Variants of a minibinder against a cyclic nucleotide-binding domain

The target was a cyclic nucleotide-binding domain-containing protein from Streptomycetaceae.

Target sequence: MSRPGPVPSTGLIGSLPPGHRERLLTLAHEVDHPALTRLFEEGGRADRFWIVRTGTVALDIHLPGRGPAVVETIGAGGLVGWSWLCPPHEWHLGAETRSQVEAWQFDAAEVRAVCAAHPEFGLPLVTLVAETIGRRLRATRTRLLDLYGPQPGAPSP

Starting binder sequence: HSYDKYEEEEVKELVEELMKEAGVDSKEKFDRLVKGLVKFFRGSLKMSLPEYEKLIKLTADVLYDSEEKAEEVIVEIAANFS

Computed backbone of the complex, before any changes:
Amino acid sequence: MSRPGPVPSTGLIGSLPPGHRERLLTLAHEVDHPALTRLFEEGGRADRFWIVRTGTVALDIHLPGRGPAVVETIGAGGLVGWSWLCPPHEWHLGAETRSQVEAWQFDAAEVRAVCAAHPEFGLPLVTLVAETIGRRLRATRTRLLDLYGPQPGAPSP
Amino acid sequence: HSYDKYEEEEVKELVEELMKEAGVDSKEKFDRLVKGLVKFFRGSLKMSLPEYEKLIKLTADVLYDSEEKAEEVIVEIAANFS
Repeated sequence: MSRPGPVPSTGLIGSLPPGHRERLLTLAHEVDHPALTRLFEEGGRADRFWIVRTGTVALDIHLPGRGPAVVETIGAGGLVGWSWLCPPHEWHLGAETRSQVEAWQFDAAEVRAVCAAHPEFGLPLVTLVAETIGRRLRATRTRLLDLYGPQPGAPSP
Repeated sequence: HSYDKYEEEEVKELVEELMKEAGVDSKEKFDRLVKGLVKFFRGSLKMSLPEYEKLIKLTADVLYDSEEKAEEVIVEIAANFS
């Protein structure tokens, strides 16, 4: 039986200690999707999530009257979706593969249950998810304020 | 600390930074922008086109910039929830 393929050294998966990474991956199902496969829609139940092994997933948001706009792309080692962790477990973005994607797919309820039963595993994992969210927030703020900076002080004419 | 409350606080922080950079000090505009953005992120599919157009116009007013730029800002803020 040929496997496993390489585990990315980047993203959330690359940041986990090896033992925690091994334990997480025992919960995974390997999946393979062609390009342009919709993984989830805004408003859907966040009952699964993915970590990308190869390829790229685009996250998008619906713009009324315009359709979806890509807000971020997720590559190897990256976490696709974090809304599964926090109530009400509902997606606030959509996700679609941009290329052929190989990924580890997880049942969200199962992973939450393992984290609750085993805090020594759960705490590091949840911490990395929180750090990922924090980095994305800081990067977004930097892009907005540094690249698109509003004009100082002038009220509407 | 529900997810909804955490989202709202995060949106407030971003709006404060944007308005500070724009030199805008208006409680009324702050409150309106926060409300519109929170509604957008909780369910953009539920937001009507007129509501979205009002959010765009308000954002453009705060930024002293075009509606096209305002929409780019709204999309960039949405990346915060990815």

Nothing was tested at the bench; all structures and effects on binding are a model's predictions.

The first candidate, V73A, was superior by the score to the starting design. In binder helix 4, valine had rested against target L144 and Y148, whereas alanine only grazed target L144 and L147. Binder L18, E21 and A22 gained contacts with Y148, although binder S82 lost some of its own at the C-terminus. The smaller side chain may have let the target's tyrosine settle against helix 1. This candidate became the template, the design on which further swaps were made.

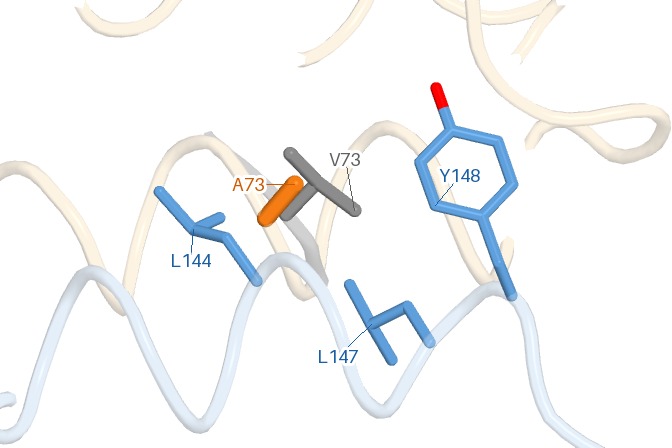
V73A is shown with target L144, L147 and Y148, the old side chain in gray, the new one in orange and the target's residues in blue. Each close-up shows one of several predicted models, with close polar atoms joined by dashes; only those that persist from model to model count as bonds in the text.

The swap S44T gave a candidate inferior by the score to the template. In the loop after binder helix 2, both serine and threonine hydrogen-bonded to target E42 and the backbone of target H62, but only serine also lay against target I61. Threonine's branched side chain may have fitted this loop less comfortably, and serine was retained.

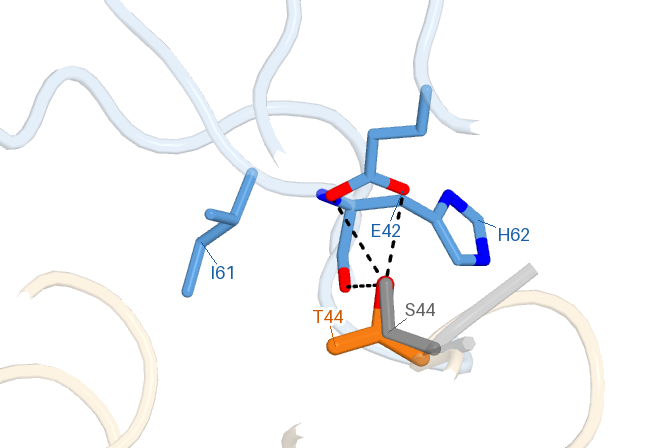
S44T is shown with target E42, I61 and H62.

With L49E, the candidate was about level with the template by the score. Leucine, in binder helix 3, had scarcely reached target P64 and G65, while glutamate lay against both, and binder E53 gained a salt bridge to target R66. Contacts lost by binder V75, A78 and S82 may have offset these gains. The template was unchanged.

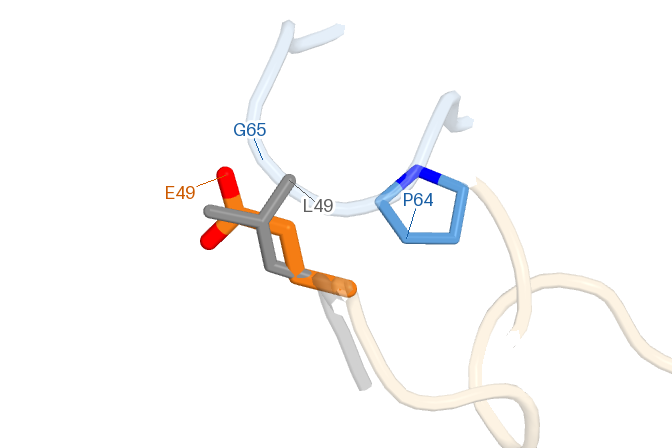
L49E is shown beside target P64 and G65.

The pair E7M/L49E was superior by the score and became the template. In binder helix 1, E7 had lacked a steady partner, but methionine packed against target H92, and binder E49 again met target P64 and G65. Binder Y3 gained contacts with target S83 and H92, and binder Y6 with target W82, while backbone hydrogen bonds to target Y148 dropped away. Since L49E alone had made little difference, the gain probably depended on methionine, by itself or with E49. Its flexible, nonpolar side chain is well suited to lying on a histidine ring.

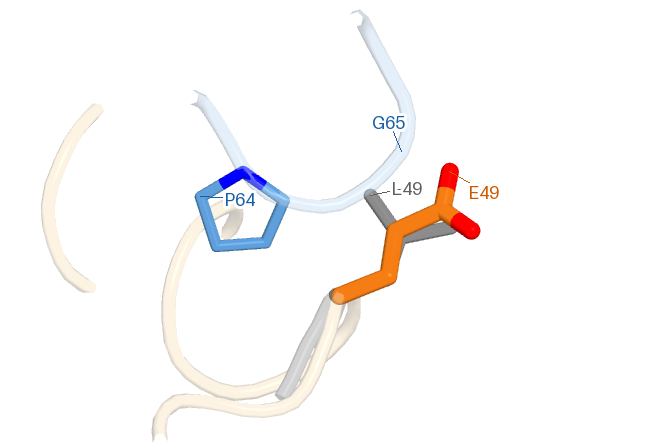
L49E, one swap of the pair, is shown with target P64 and G65.

E10T proved superior by the score and was carried forward into the template. At this position in binder helix 1, glutamate and threonine alike only brushed target L137, and the contact gained lay elsewhere, between binder L14 and target L144. Removing a charge near a hydrophobic patch may have helped, but the contacts did not clearly explain the result.

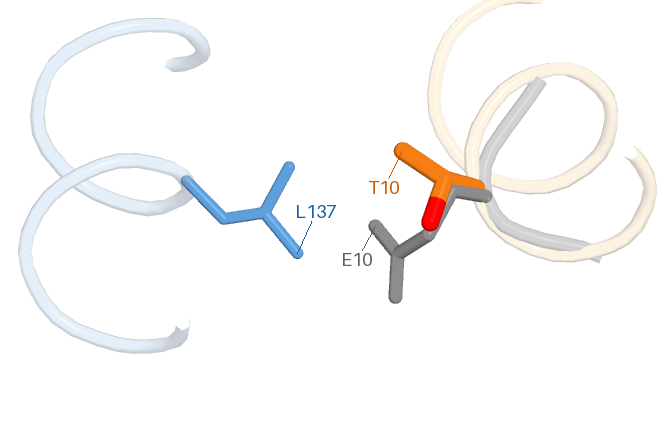
E10T is shown near target L137.

By the score, L63K was far inferior to the template. Binder L63, in helix 3, had hydrogen-bonded through its backbone to target Y148, and the lysine variant could not be placed reliably on the target. Lysine offers the same backbone groups, so the cause presumably lay in the side chain, perhaps a charge introduced where the binder's helices needed hydrophobic packing. Leucine was kept.

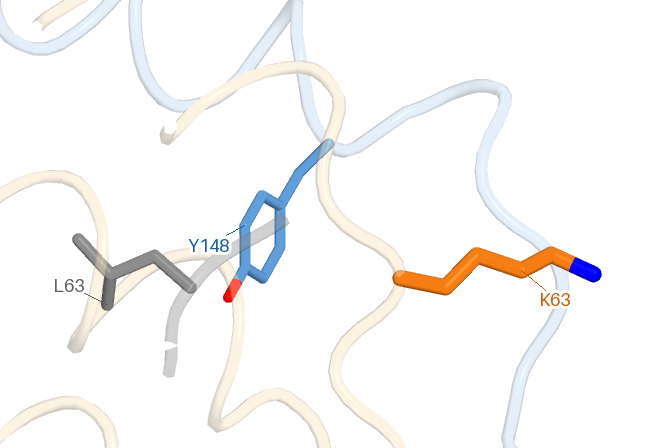
L63K is shown with target Y148, the variant laid onto the earlier design's pose.

The candidate carrying F40V/F81L was far inferior by the score and was set aside. F40, in binder helix 2, had rested on target I61, and F81, near the binder's C-terminus, had lightly touched target H92 and L93. Neither replacement held a lasting contact. Binder Y3 and Y6 also lost contacts with target W82, S83 and P87, despite gains elsewhere at target H92 and T140. The aromatic rings may have supported both fold and interface, but the effects of the two swaps could not be separated.

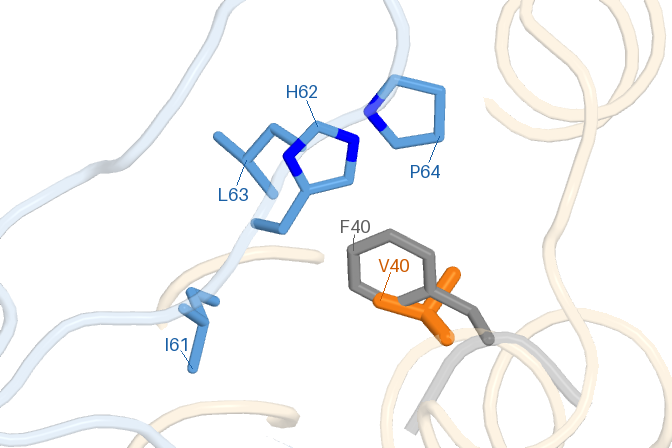
F40V is shown with target I61, H62, L63 and P64.

S82P left the score about where it was. The binder's terminal serine had made backbone hydrogen bonds with target W82 and S83. Proline kept these and added packing against target L59, G81, W82 and L93. Binder Y3 and Y6, however, came away from W82, so one set of nonpolar contacts may simply have replaced another. The swap was not adopted.

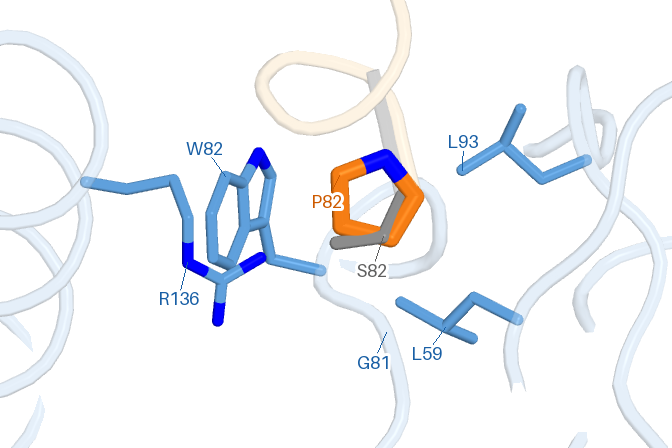
S82P is shown among target L59, G81, W82, L93 and R136.

Together, S48M/S82R scored on a par with the template, which stayed in place. At binder loop position 48, methionine skimmed target P64 just as serine had. Binder R82 preserved the backbone bonds, reached target L59, G81 and W82, and formed a salt bridge with target E72. Meanwhile binder Y6, A78 and A79 lost their packing on target W82, I61 and V71, respectively, which may have cancelled any benefit of the charge pair.

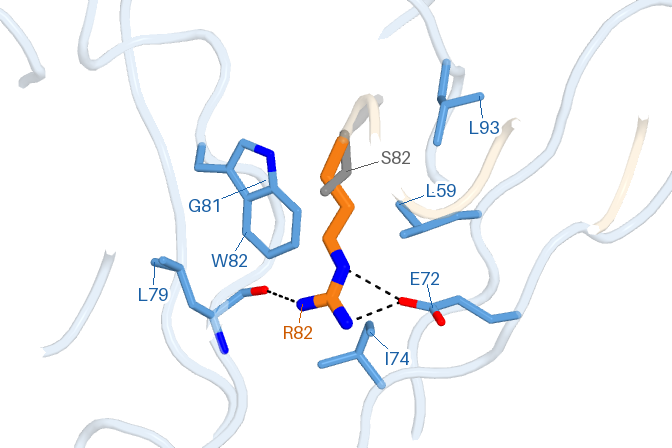
S82R is shown with target residues including L59, E72, L79, G81 and W82.

Y64N was neither superior nor inferior by the score. In the loop after binder helix 3, tyrosine had lain against target L147 and Y148 and hydrogen-bonded to the backbone of target L144. Asparagine had no stable partner. Target Y148 lost binder E21 and A22 but gained packing from binder L18, suggesting that this edge of the interface could rearrange at little cost. The template kept its tyrosine.

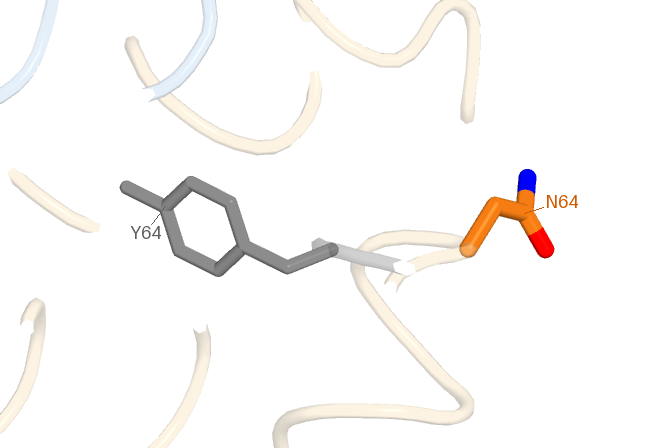
Y64N is shown with the old binder laid onto the new pose and no target residue close enough to be drawn.

The score for A79I was much the same as the template's. Alanine, in binder helix 4, had touched target V71, and the larger isoleucine extended to target E72 and R136 as well. Binder F40, F41 and A78 gained contacts while binder Y3, S44 and Y52 lost some. The site evidently had room for more bulk without rewarding it, and alanine remained.

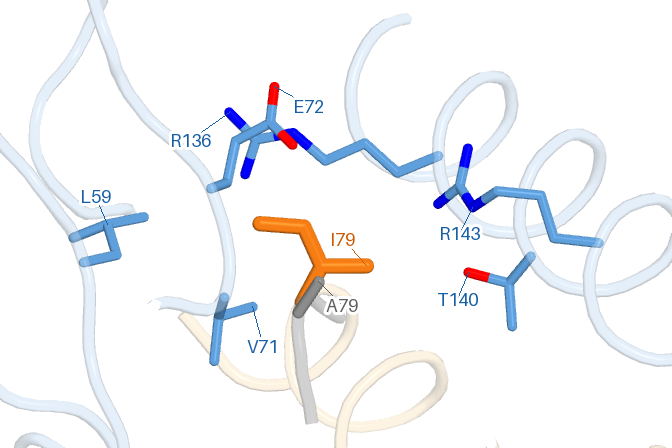
A79I is shown with target residues including V71, E72 and R136.

Y3N produced a candidate roughly equal to the template by the score. Near the start of binder helix 1, tyrosine had packed against target W82, S83 and H92. Asparagine instead hydrogen-bonded to the backbone of target S83 and C86 and lay against C86 and P87, keeping the existing backbone bond to P87. Polar contacts apparently stood in for aromatic packing on this target loop. The swap was not carried forward.

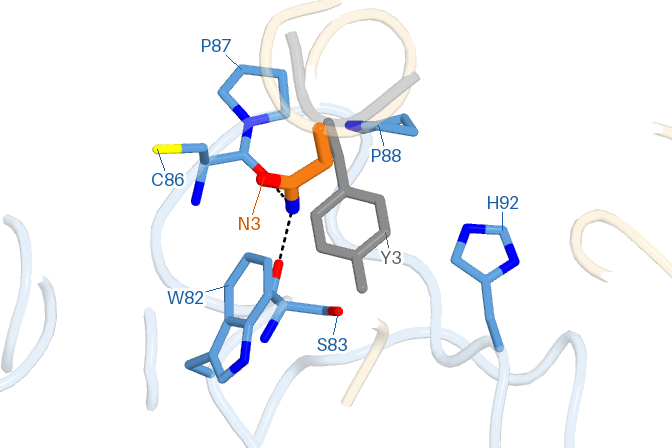
Y3N is shown with target W82, S83, C86, P87, P88 and H92.

The double swap L18F/F40Q was far inferior by the score and was discarded. In binder helix 1, L18 had packed against target L144 and made a backbone hydrogen bond to target Y148, while binder F40 had covered target I61. The candidate had no dependable predicted arrangement on the target. Crowding at position 18 or polarity at position 40 could have been responsible. Both candidates lacking F40 fared very poorly, which pointed to that residue, although neither changed it alone.

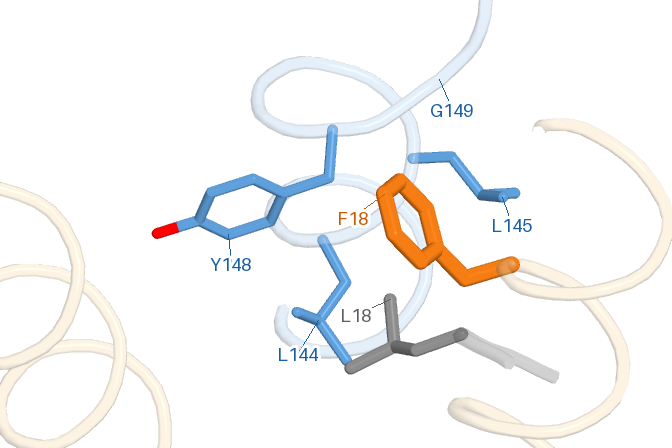
L18F is shown with target L144, L145, Y148 and G149.

S44A/E72R made little difference to the score, and the template stood. Alanine at binder position 44 gave up the hydrogen bonds to target E42 and H62 but packed against target I61 and H62. In binder helix 4, arginine leaned on target L147 as glutamate had. Unless arginine masked a loss, the serine hydroxyl was dispensable, consistent with shape having been the difficulty for threonine.

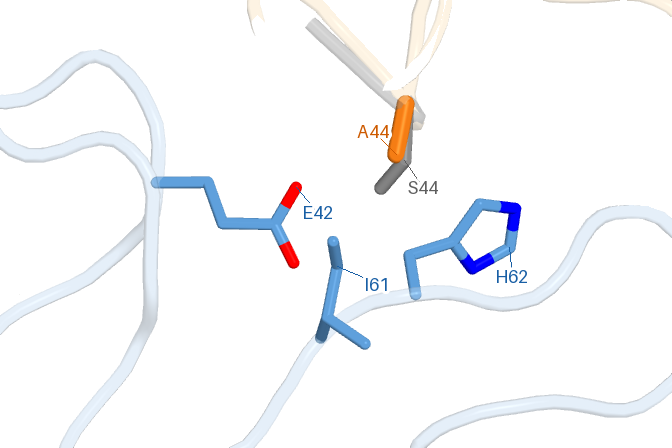
S44A is shown with target E42, I61 and H62.

E72L was comparable to the template by the score and was not kept. Leucine at binder position 72 met target L147 just as glutamate had, with no changes elsewhere. Acidic, basic and nonpolar side chains had all made this contact, so it probably required only a stretch of aliphatic carbon.

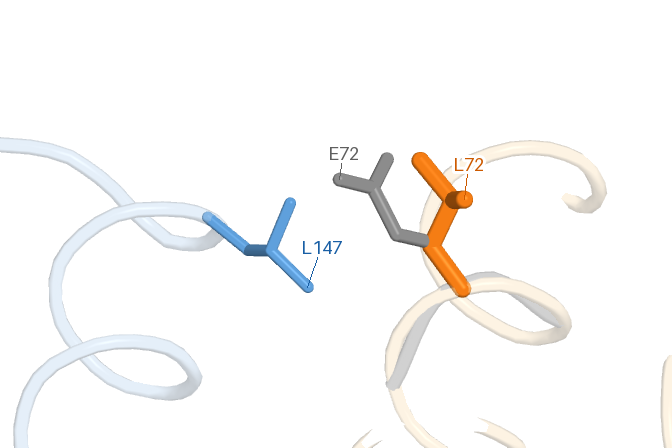
E72L is shown beside target L147.

With E21K/N80L, the score was essentially unchanged, and so the template was retained. In binder helix 1, lysine kept glutamate's contact with target L145 but lost that with target Y148. In binder helix 4, N80 had hydrogen-bonded to target T140 and the backbone of target L137, whereas leucine packed against both and against target R136. Nonpolar packing may have compensated for the lost bonds, though neither swap was examined alone.

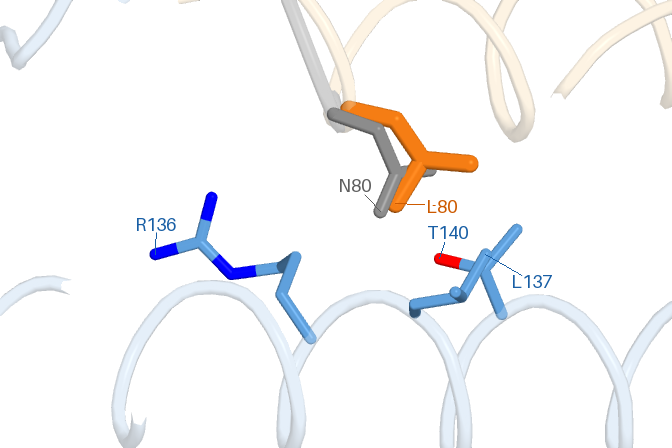
N80L is shown with target R136, L137 and T140.

The best design overall carried E7M/E10T/L49E/V73A. It was far superior by the score to the starting design, and its interface was predicted with confidence.

Final binder sequence: HSYDKYMEETVKELVEELMKEAGVDSKEKFDRLVKGLVKFFRGSLKMSEPEYEKLIKLTADVLYDSEEKAEEAIVEIAANFS

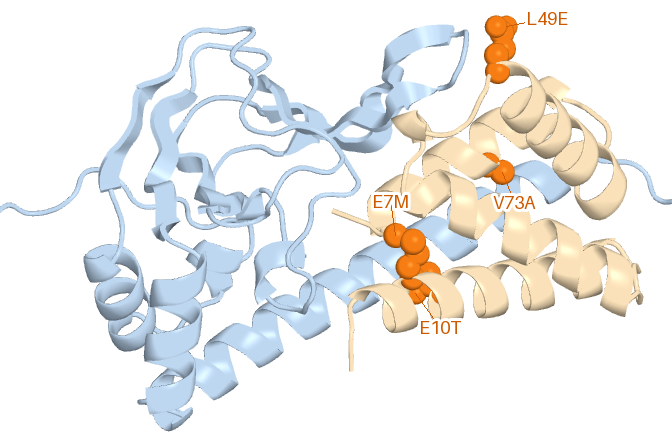
The whole final complex is shown with the target in pale blue, the binder in pale orange and the side chains that differ from the start as orange spheres.

The predictions favored a binder that covered three parts of this target. Along the target helix bearing L137, L144 and Y148, they favored nonpolar packing from binder L14 and L18, a small alanine at 73 and threonine over glutamate at 10. Acidic binder residues bordered this patch, with E13 and E17 pairing with target R141, and E76 with target R143. On the target stretch from I61 to V71, the modelled interface rested on binder aromatics F40 and Y52 and aliphatics V75, A78 and A79, while binder E53 and E71 met target R66. At the target loops bearing W82 and H92, the predictions favored methionine at binder position 7, tested only with E49, alongside packing from binder Y3 and Y6 and backbone bonds from the binder's C-terminus.

Binder positions 3, 21, 48, 64, 72, 79, 80 and 82 tolerated the alternatives tried, and extra contacts there did not improve predicted binding. The predictions favored avoiding threonine at binder position 44, where serine or alanine fitted, and above all lysine in place of binder L63. They also favored keeping binder F40, together with L18 and F81, although the evidence for these three came only from paired swaps.